# Side-chain chemistry at a nanobody interface with M-phase inducer phosphatase 2

A surface that mixes greasy side chains with charged ones poses a double problem: a binder has to cover the nonpolar patches without stripping water from polar groups that it cannot then satisfy. The site examined here, on the rhodanese domain of human M-phase inducer phosphatase 2, was of this kind. Its helices and loops placed tyrosine, proline, leucine and phenylalanine among acidic and basic residues.

Target sequence: IVDKFVIVDCRYPYEYEGGHIKTAVNLPLERDAESFLLKSPIAPCSLDKRVILIFHCEFSSERGPRMCRFIRERDRAVNDYPSLYYPEMYILKGGYKEFFPQHPNFCE

Starting nanobody (VHH) sequence: EVQLVESGGGVVQPGGSLRLSCAASGFTLGDYANYWYRQAAGIERELIASIYSSGSTLYVDSVKGRFTISRDNSENTMYLQMNSLRAEDTGLYYCATLMSRRGSMREVWGQGTLVTVSS

This is the structural model for those sequences.
């Protein structure tokens, strides 16, 4: 039993269609990301394991960080302090543009 | 003029099934990402499923295993097969297309079809 990673591709759908990280979910709109991640929170594989969110866009300079901040703010708003559905959120540095050349086997 | 029209809503008993249709005109549905949303009374509209031009699909956890999104490109129509329906599935169901281009996104919405799950 391992931690669960959820990769959130914040690019527009045509970018995702052109190639994306295996298992990534495409959520370019804040309302859709909130529905997917917070209205039905993703359960960990077991009670002592984590669900880790990784946000990115093409370069991870704008849309990825913005979505990450949005989801963190909404997670705090819908839970009583200090509880969070997703205490660990990260941004994929360099985005898809940097990731694909280094790890083509993890993309589709 | 681009348009989406839903159909297939109705009244069904818990545990039952319905198939919703979303017919597109004025554009090719299979060129874009397409979505089903639902809205219960007094609640924000929520994403439930998506299908991409590639045919790949995404489901929110609450419908996974019960609902299936699909598309028939020759009919320019997408579908939502809803099985094992529950009272909480009651709501207005919308289809939408996200027409995205470099630097912009346009949303095309249907008017909705009502699904009522009641004894």
């Amino acid at each position: 039993i391992v931690d669960k990673f959820v990769i959130v591709d914040c690019r527009y759908p045509y970018e995702y269609e052109g190639g994306h990280i295996k298992t990534a979910v495409n959520l370019p709109l804040e309302r859709d990301a909130e529905s997917f991640l917070l209205k039905s929170p993703i359960a960990p594989c077991s009670l002592d394991k984590r669900v880790i969110l990784i946000f990115h866009c093409e370069f991870s300079s704008e849309r990825g960080p913005r979505m990450c901040r949005f989801i963190r703010e909404r997670d705090r708003a819908v839970n009583d302090y200090p509880s969070l559905y997703y205490p660990e959120m990260y941004i994929l540095k360099g985005g898809y543009k940097e990731f694909f050349p280094q790890h083509p086997n993890f993309c589709e | 003029e681009v348009q989406l029209v839903e159909s297939g809503g109705g009244v069904v008993q818990p545990g039952g099934s319905l198939r919703l249709s979303c017919a597109a005109s004025g554009f090719t549905l299979g060129d874009y990402a397409n979505y089903w949303y639902r809205q219960a009374a007094g609640i924000e509209r929520e994403l439930i499923a998506s299908i991409y031009s590639s045919g790949s699909t995404l489901y929110v956890d609450s419908v996974k295993g019960r609902f299936t999104i699909s598309r028939d490109n020759s009919e320019n129509t997408m579908y939502l097969q809803m099985n094992s329906l529950r009272a909480e599935d009651t709501g207005l169901y919308y289809c939408a297309t996200l027409m995205s281009r470099r630097g912009s996104m346009r949303e095309v919405w249907g008017q909705g079809t009502l699904v009522t799950v009641s004894s």

All structures and binding effects described here were computed, and none was measured. Residues were numbered sequentially along each chain, not by an antibody scheme. Each mutant was compared with the parent sequence, meaning the best design at that point.

In the starting model, the nanobody's third binding loop (CDR3) lay against target Tyr12, Pro13, Leu29 and Arg31, and CDR1 also reached Pro13. CDR2 met target Tyr16, Glu17, Val25, Asn26 and Phe36, while the framework rested along the target's helical stretch from Arg31 to Phe36.

## CDR3 and CDR2 around the target's tyrosines

The CDR3 mutation M99L had a negative predicted effect. Neither methionine nor leucine made steady contact with the target, but the neighbouring binder residue Ser100 lost its packing against target Tyr12. The branched side chain may have acted indirectly, by altering the shape of the loop.

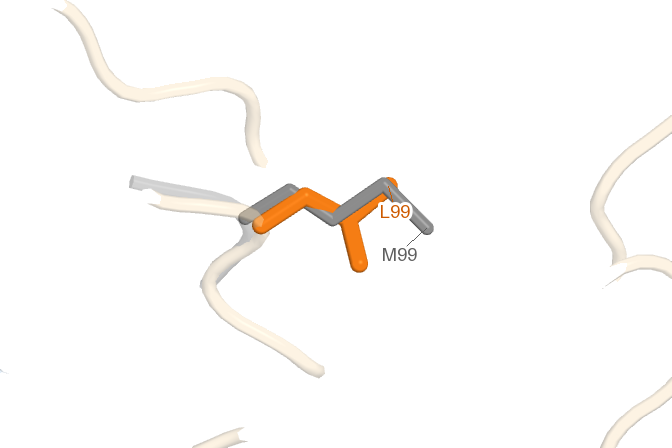
Close-up of M99L, with the old side chain in gray and the new one in orange; target residues, blue in these close-ups, are too distant to be drawn here. These views use one predicted model apiece and draw its polar contacts as dashes; the discussion ignores those that don't recur across predictions.

For R102K, further along CDR3, the predicted effect was neutral, and arginine was retained. Both side chains only grazed target Tyr14. Exchanging one long, flexible cation for another apparently mattered little at so loose a contact.

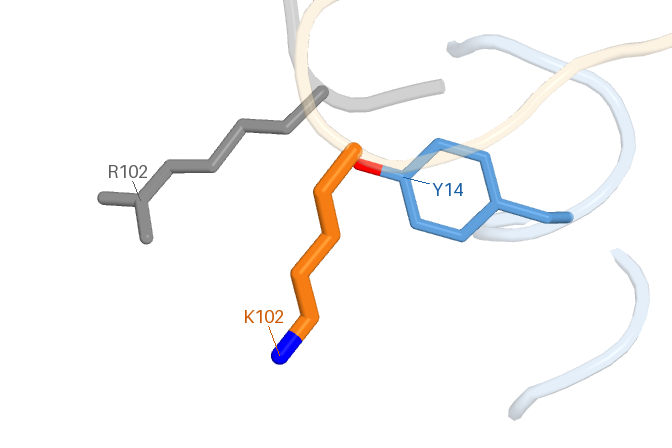
The R102K mutation beside target Tyr14.

In CDR2, Y52W was predicted to have a strongly negative effect. Binder Tyr52 had nestled against target Tyr16, Glu17 and Asn26 and hydrogen-bonded to the Asn26 backbone, whereas the mutant could not be placed on the target with confidence. The larger indole, which lacks tyrosine's hydroxyl, may have fitted this partly polar site poorly.

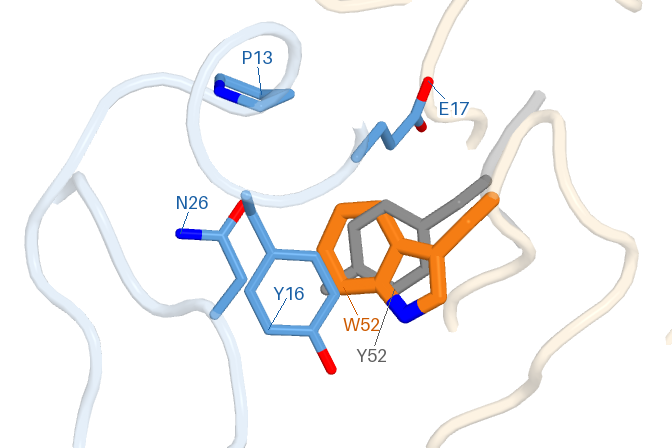
Y52W with target Pro13, Tyr16, Glu17 and Asn26.

The predicted effect of S100R, in CDR3, was also strongly negative. Serine had rested against target Tyr12, and with arginine no reliable binding arrangement emerged. A long, charged side chain was plausibly hard to accommodate where the loop ran so close to the target.

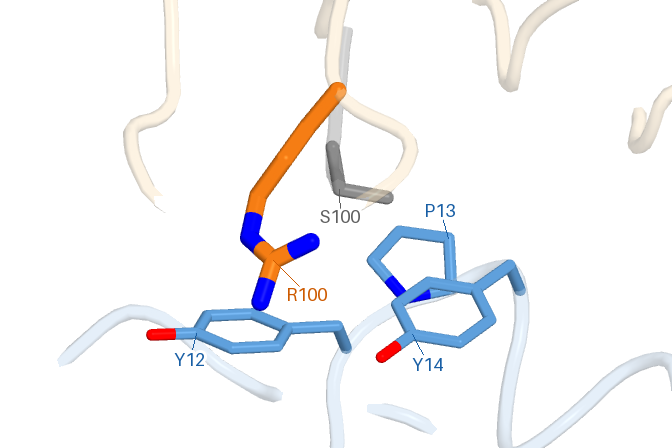
S100R with target Tyr12, Pro13 and Tyr14.

Removing a CDR3 side chain through L98G gave a large negative predicted effect. Binder Leu98 had packed against target Pro13 and Leu29, and without it the model of the complex became uncertain. Glycine offers no side chain to cover these nonpolar residues and also loosens the backbone, either of which could have contributed.

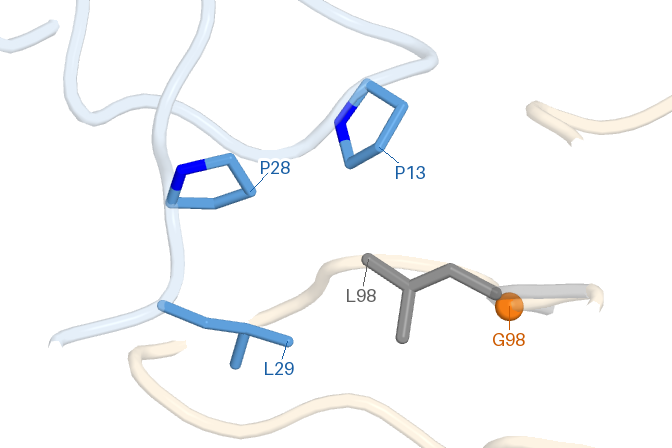
The L98G mutant laid onto the earlier design's pose, with target Pro13, Pro28 and Leu29.

Y52N, in CDR2, had a strongly negative predicted effect. The contacts of tyrosine with target Tyr16, Glu17 and Asn26 gave way to a complex with no dependable geometry. Asparagine can form hydrogen bonds but is short and has no ring, which suggested that polarity alone was insufficient here.

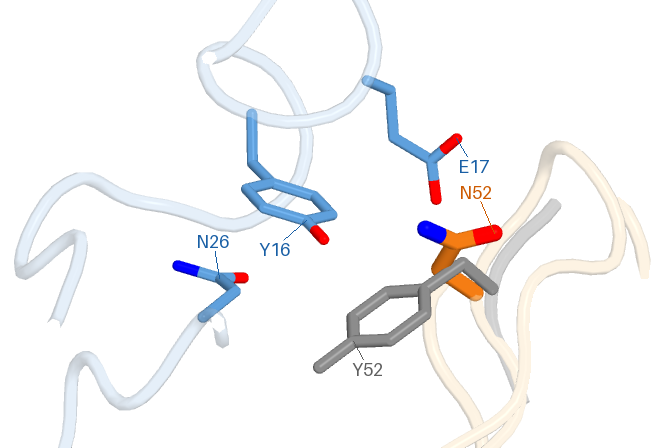
The Y52N mutant superimposed on the earlier design's pose, with target Tyr16, Glu17 and Asn26.

With R102P in CDR3, the predicted effect was positive, and this mutant became the parent sequence. Proline packed against target Tyr14, which arginine had only brushed. Binder Ser100 also gained a hydrogen bond to the Tyr14 backbone, and binder Tyr37, in the framework, gained packing against target Arg31. Proline rings sit well on aromatic faces and restrict the backbone, so the mutation may have both supplied a contact and steadied the loop.

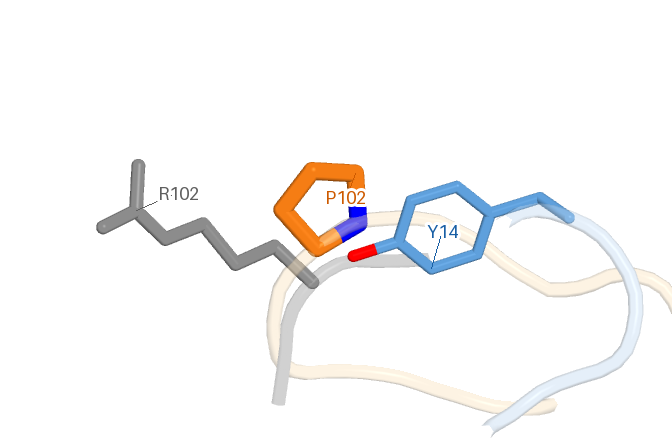
The R102P mutation next to target Tyr14.

At the same position, P102I produced a negative predicted effect. Isoleucine still lay against target Tyr14, and binder Tyr52 gained contact with target Pro13. However, binder Tyr37 lost its packing against target Arg31, and hydrogen bonds disappeared between the binder's Leu47 backbone and target Ser35 and between binder Ser62 and target Ser40. Proline therefore seemed to offer more than a nonpolar surface, perhaps a loop shape that helped seat the framework.

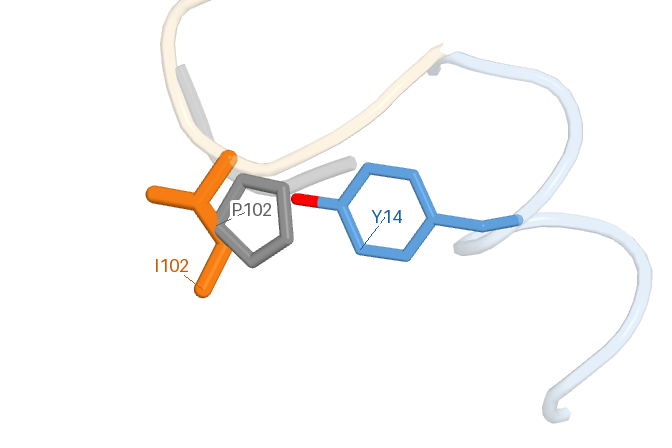
P102I with target Tyr14.

The CDR2 mutation S53H was neutral in its predicted effect and was not adopted. Both residues hydrogen-bonded to target Glu17 through the binder's backbone. A main-chain bond can survive a change of side chain, which probably explained the tolerance.

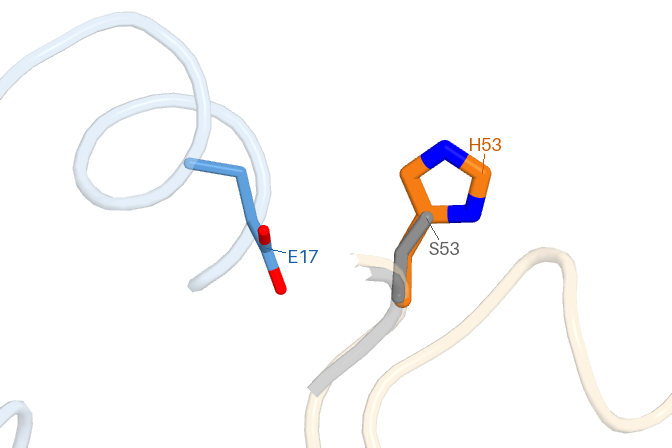
S53H alongside target Glu17.

## CDR3 from target Arg31 and Leu29 across to Tyr14

Reversing a CDR3 charge with E107R had a strongly negative predicted effect. Binder Glu107 had formed a salt bridge with target Arg31, and the mutant had no trustworthy placement on the target. The likely cause was the replacement of an attractive ion pair by neighbouring positive charges.

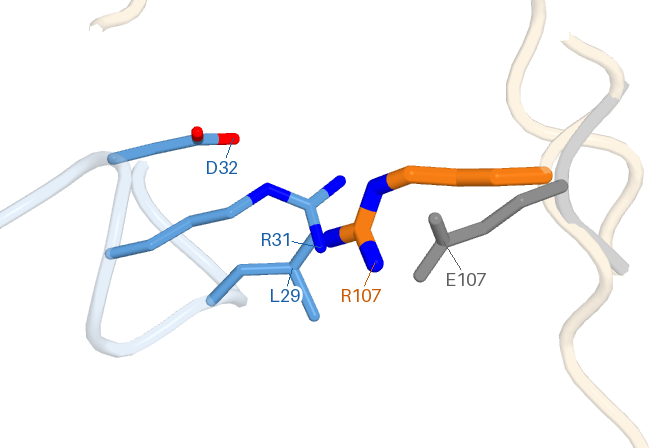
The E107R mutant laid onto the earlier design's pose, with target Leu29, Arg31 and Asp32.

The predicted effect of M105L, also in CDR3, was positive, and it joined R102P in the parent sequence. Methionine and leucine both packed against target Tyr12 and Leu29, so the contacts did not explain the gain. Leucine has fewer rotatable bonds and may have covered the same nonpolar patch with less loss of freedom.

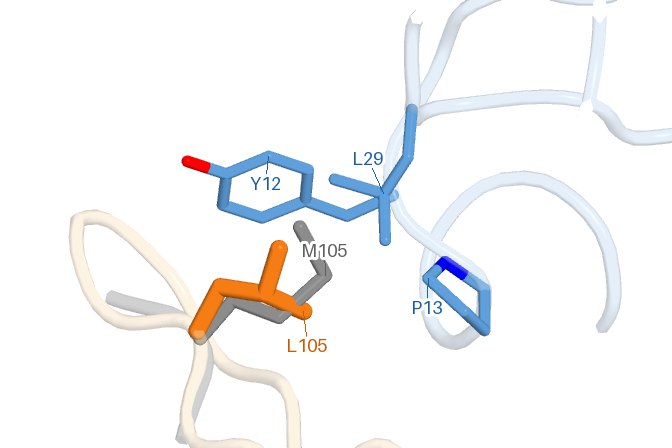
M105L with target Tyr12, Pro13 and Leu29.

L98I had no appreciable predicted effect, and the parent sequence kept leucine. Isoleucine preserved the packing against target Pro13 but not that against Leu29. Set beside the glycine mutant, this suggested that hydrophobic bulk at binder position 98 mattered more than its exact branching.

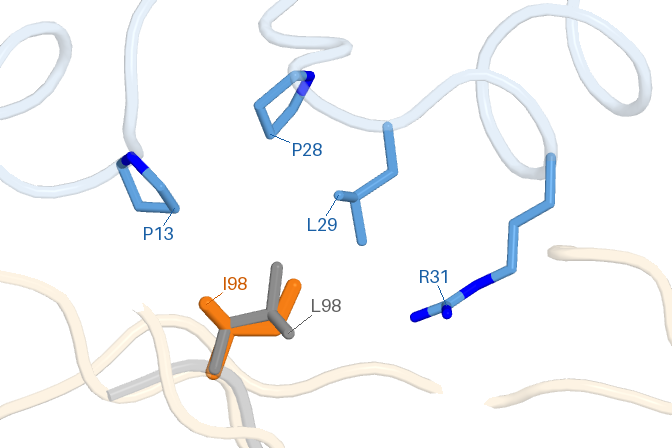
L98I with target Pro13, Pro28, Leu29 and Arg31.

For S100W, the predicted effect was negative. Tryptophan lay against target Pro13 and Tyr14, giving up serine's packing against Tyr12 and its hydrogen bond to the Tyr14 backbone. Elsewhere, binder Glu46 gained packing and a salt bridge with target Lys39, and binder Tyr52 reached target Pro13, but binder Leu47, Tyr52 and Ser53 lost hydrogen bonds to target Ser35, Asn26 and Glu17, respectively. The bulky ring appeared to have shifted the nanobody, at a cost that the new contacts did not repay.

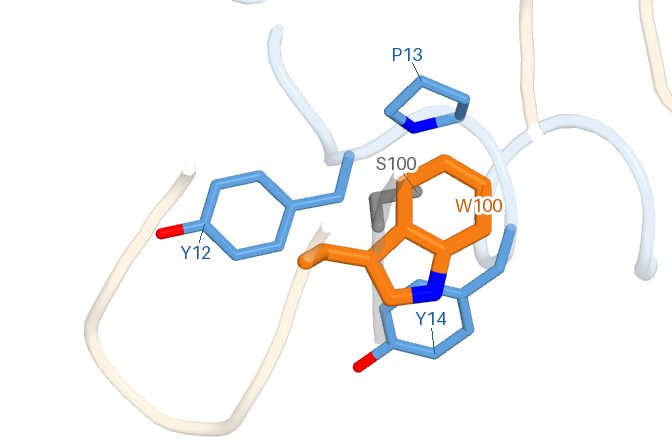
S100W beside target Tyr12, Pro13 and Tyr14.

A large negative effect was predicted for S100G. Glycine made only glancing contact with target Tyr14, keeping neither the hydrogen bond to its backbone nor the packing against Tyr12. Binder Glu44 was no longer close to the like-charged target Glu34, but any relief was evidently insufficient. Together with the arginine and tryptophan mutants, this pointed to a need for a small side chain able to hydrogen-bond.

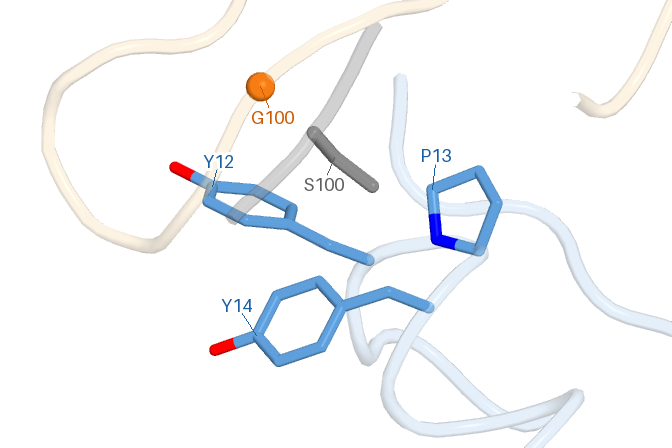
S100G with target Tyr12, Pro13 and Tyr14.

The P102M mutant showed a negative predicted effect. Proline's packing against target Tyr14 was replaced by a hydrogen bond from the methionine backbone to that residue. Binder Tyr52 switched its hydrogen bond from the backbone of target Asn26 to the side chain, while binder Leu47 and Ser53 lost hydrogen bonds to target Ser35 and Glu17, respectively. As with isoleucine, the changes spread well beyond CDR3, consistent with a positioning role for proline.

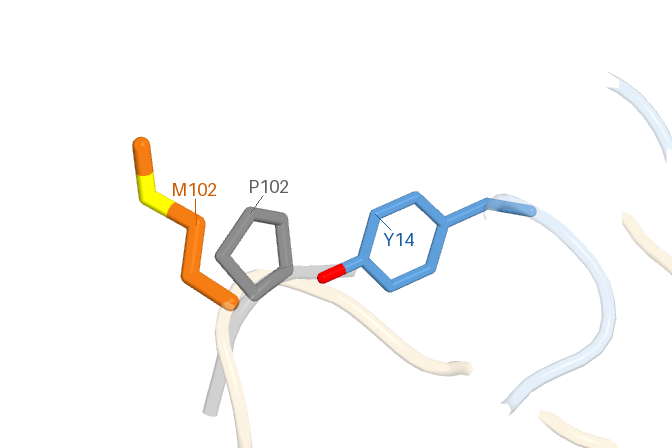
P102M next to target Tyr14.

P102R, which restored the starting residue in the presence of binder Leu105, had a strongly negative predicted effect. Arginine again scarcely reached target Tyr14. Binder Ser100 gained packing against that tyrosine and binder Ser54 a hydrogen bond to target Glu17, but binder Tyr37, Leu47 and Tyr52 lost hydrogen bonds to target Arg31, Ser35 and the Asn26 backbone, respectively. A flexible, charged chain seemingly supplied neither the packing nor the restraint of proline, which stayed in the parent sequence.

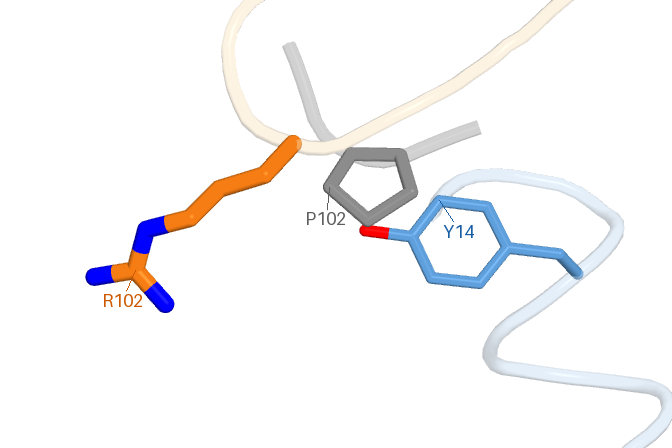
P102R with target Tyr14.

## CDR1 and CDR2 along target Glu17, Val25 and Asn26

In CDR1, A33S gave a neutral predicted effect and was not carried forward. Alanine had packed against target Pro13, whereas serine only skimmed Pro13 and Glu17. The added hydroxyl found no steady hydrogen bond on the target, and the looser packing apparently cost little.

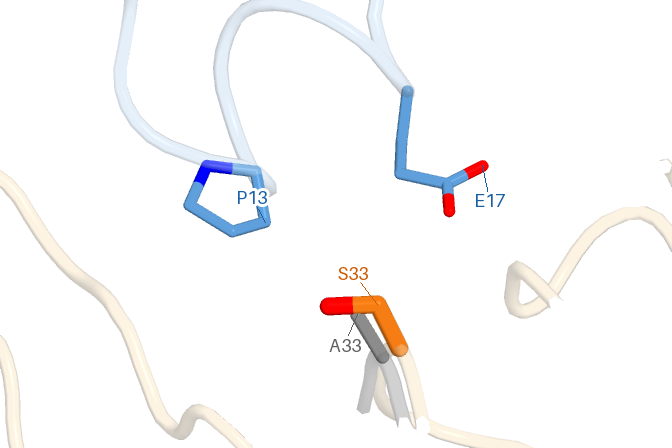
A33S with target Pro13 and Glu17.

The predicted effect of L58I, in CDR2, was likewise neutral, leaving the parent sequence unchanged. Leucine had touched both Val25 and Phe36 of the target, while isoleucine kept only Val25. Binder Leu47, Tyr52 and Ser62 also lost hydrogen bonds to target Ser35, the Asn26 backbone and Ser40, respectively. The contacts did not explain why these losses were tolerated.

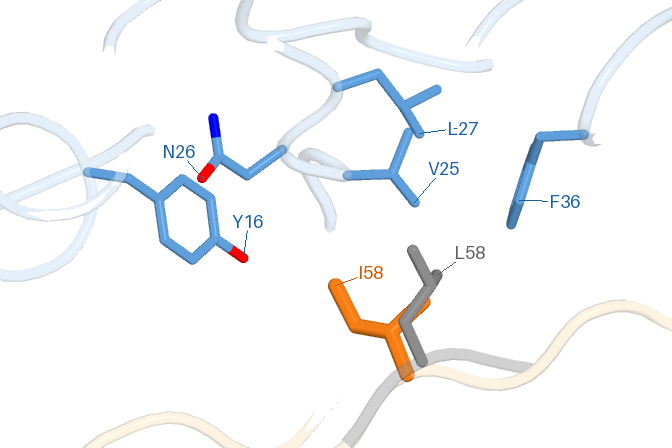
L58I with target Tyr16, Val25, Asn26, Leu27 and Phe36.

Y52H had a positive predicted effect and was taken into the parent sequence. Histidine preserved the packing against target Tyr16, Glu17 and Asn26, and hydrogen-bonded to the Asn26 side chain instead of its backbone. Nearby, binder Ser54 gained a hydrogen bond to target Glu17 as the backbone of binder Ser53 lost one. Imidazole may have suited the site by offering a polar ring more compact than tyrosine or tryptophan, with an aromatic face that asparagine lacked.

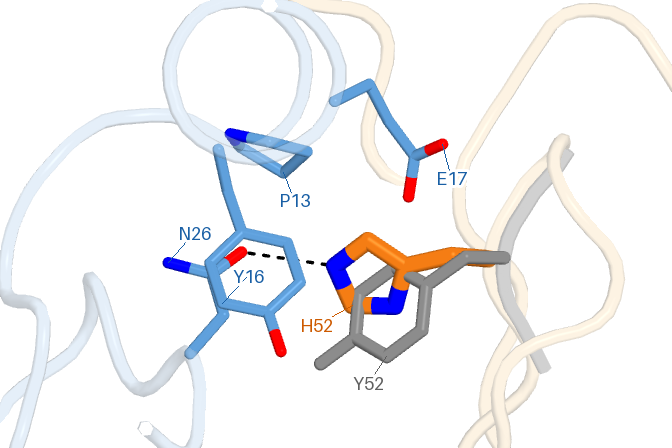
Y52H beside target Pro13, Tyr16, Glu17 and Asn26.

## The interface as a whole

The best design carried Y52H, R102P and M105L. Their combined predicted effect relative to the starting nanobody was strongly positive, and the interface was modelled with confidence.

Final nanobody sequence: EVQLVESGGGVVQPGGSLRLSCAASGFTLGDYANYWYRQAAGIERELIASIHSSGSTLYVDSVKGRFTISRDNSENTMYLQMNSLRAEDTGLYYCATLMSRPGSLREVWGQGTLVTVSS

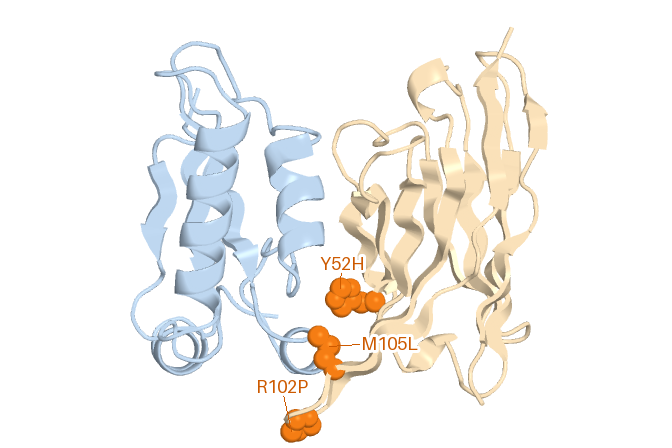
The whole final complex, with the target in pale blue, the binder in pale orange and the side chains changed by Y52H, R102P and M105L as orange spheres.

The predictions favored a CDR3 that matched the target's mixed chemistry residue by residue. It had leucine or isoleucine at position 98 over target Pro13, serine at 100 against target Tyr12 and the Tyr14 backbone, proline at 102 on target Tyr14, leucine at 105 against target Tyr12, and glutamate at 107 opposite target Arg31. In CDR2, they favored the compact, polar ring of histidine at position 52, among target Tyr16, Glu17 and Asn26. Binder Ser54 and framework residues including Tyr37, Leu47 and Val60 also made contacts but were never mutated, while binder positions 33, 53 and 58 tolerated the substitution tried at each.

The predictions argued against glycine at binder position 98 or 100, arginine or tryptophan at 100, tryptophan or asparagine at 52, leucine at 99, giving up proline at 102, and a positive charge at 107. Overall, they favored side chains of modest size and limited flexibility that covered the target's nonpolar patches while giving its polar groups suitable partners.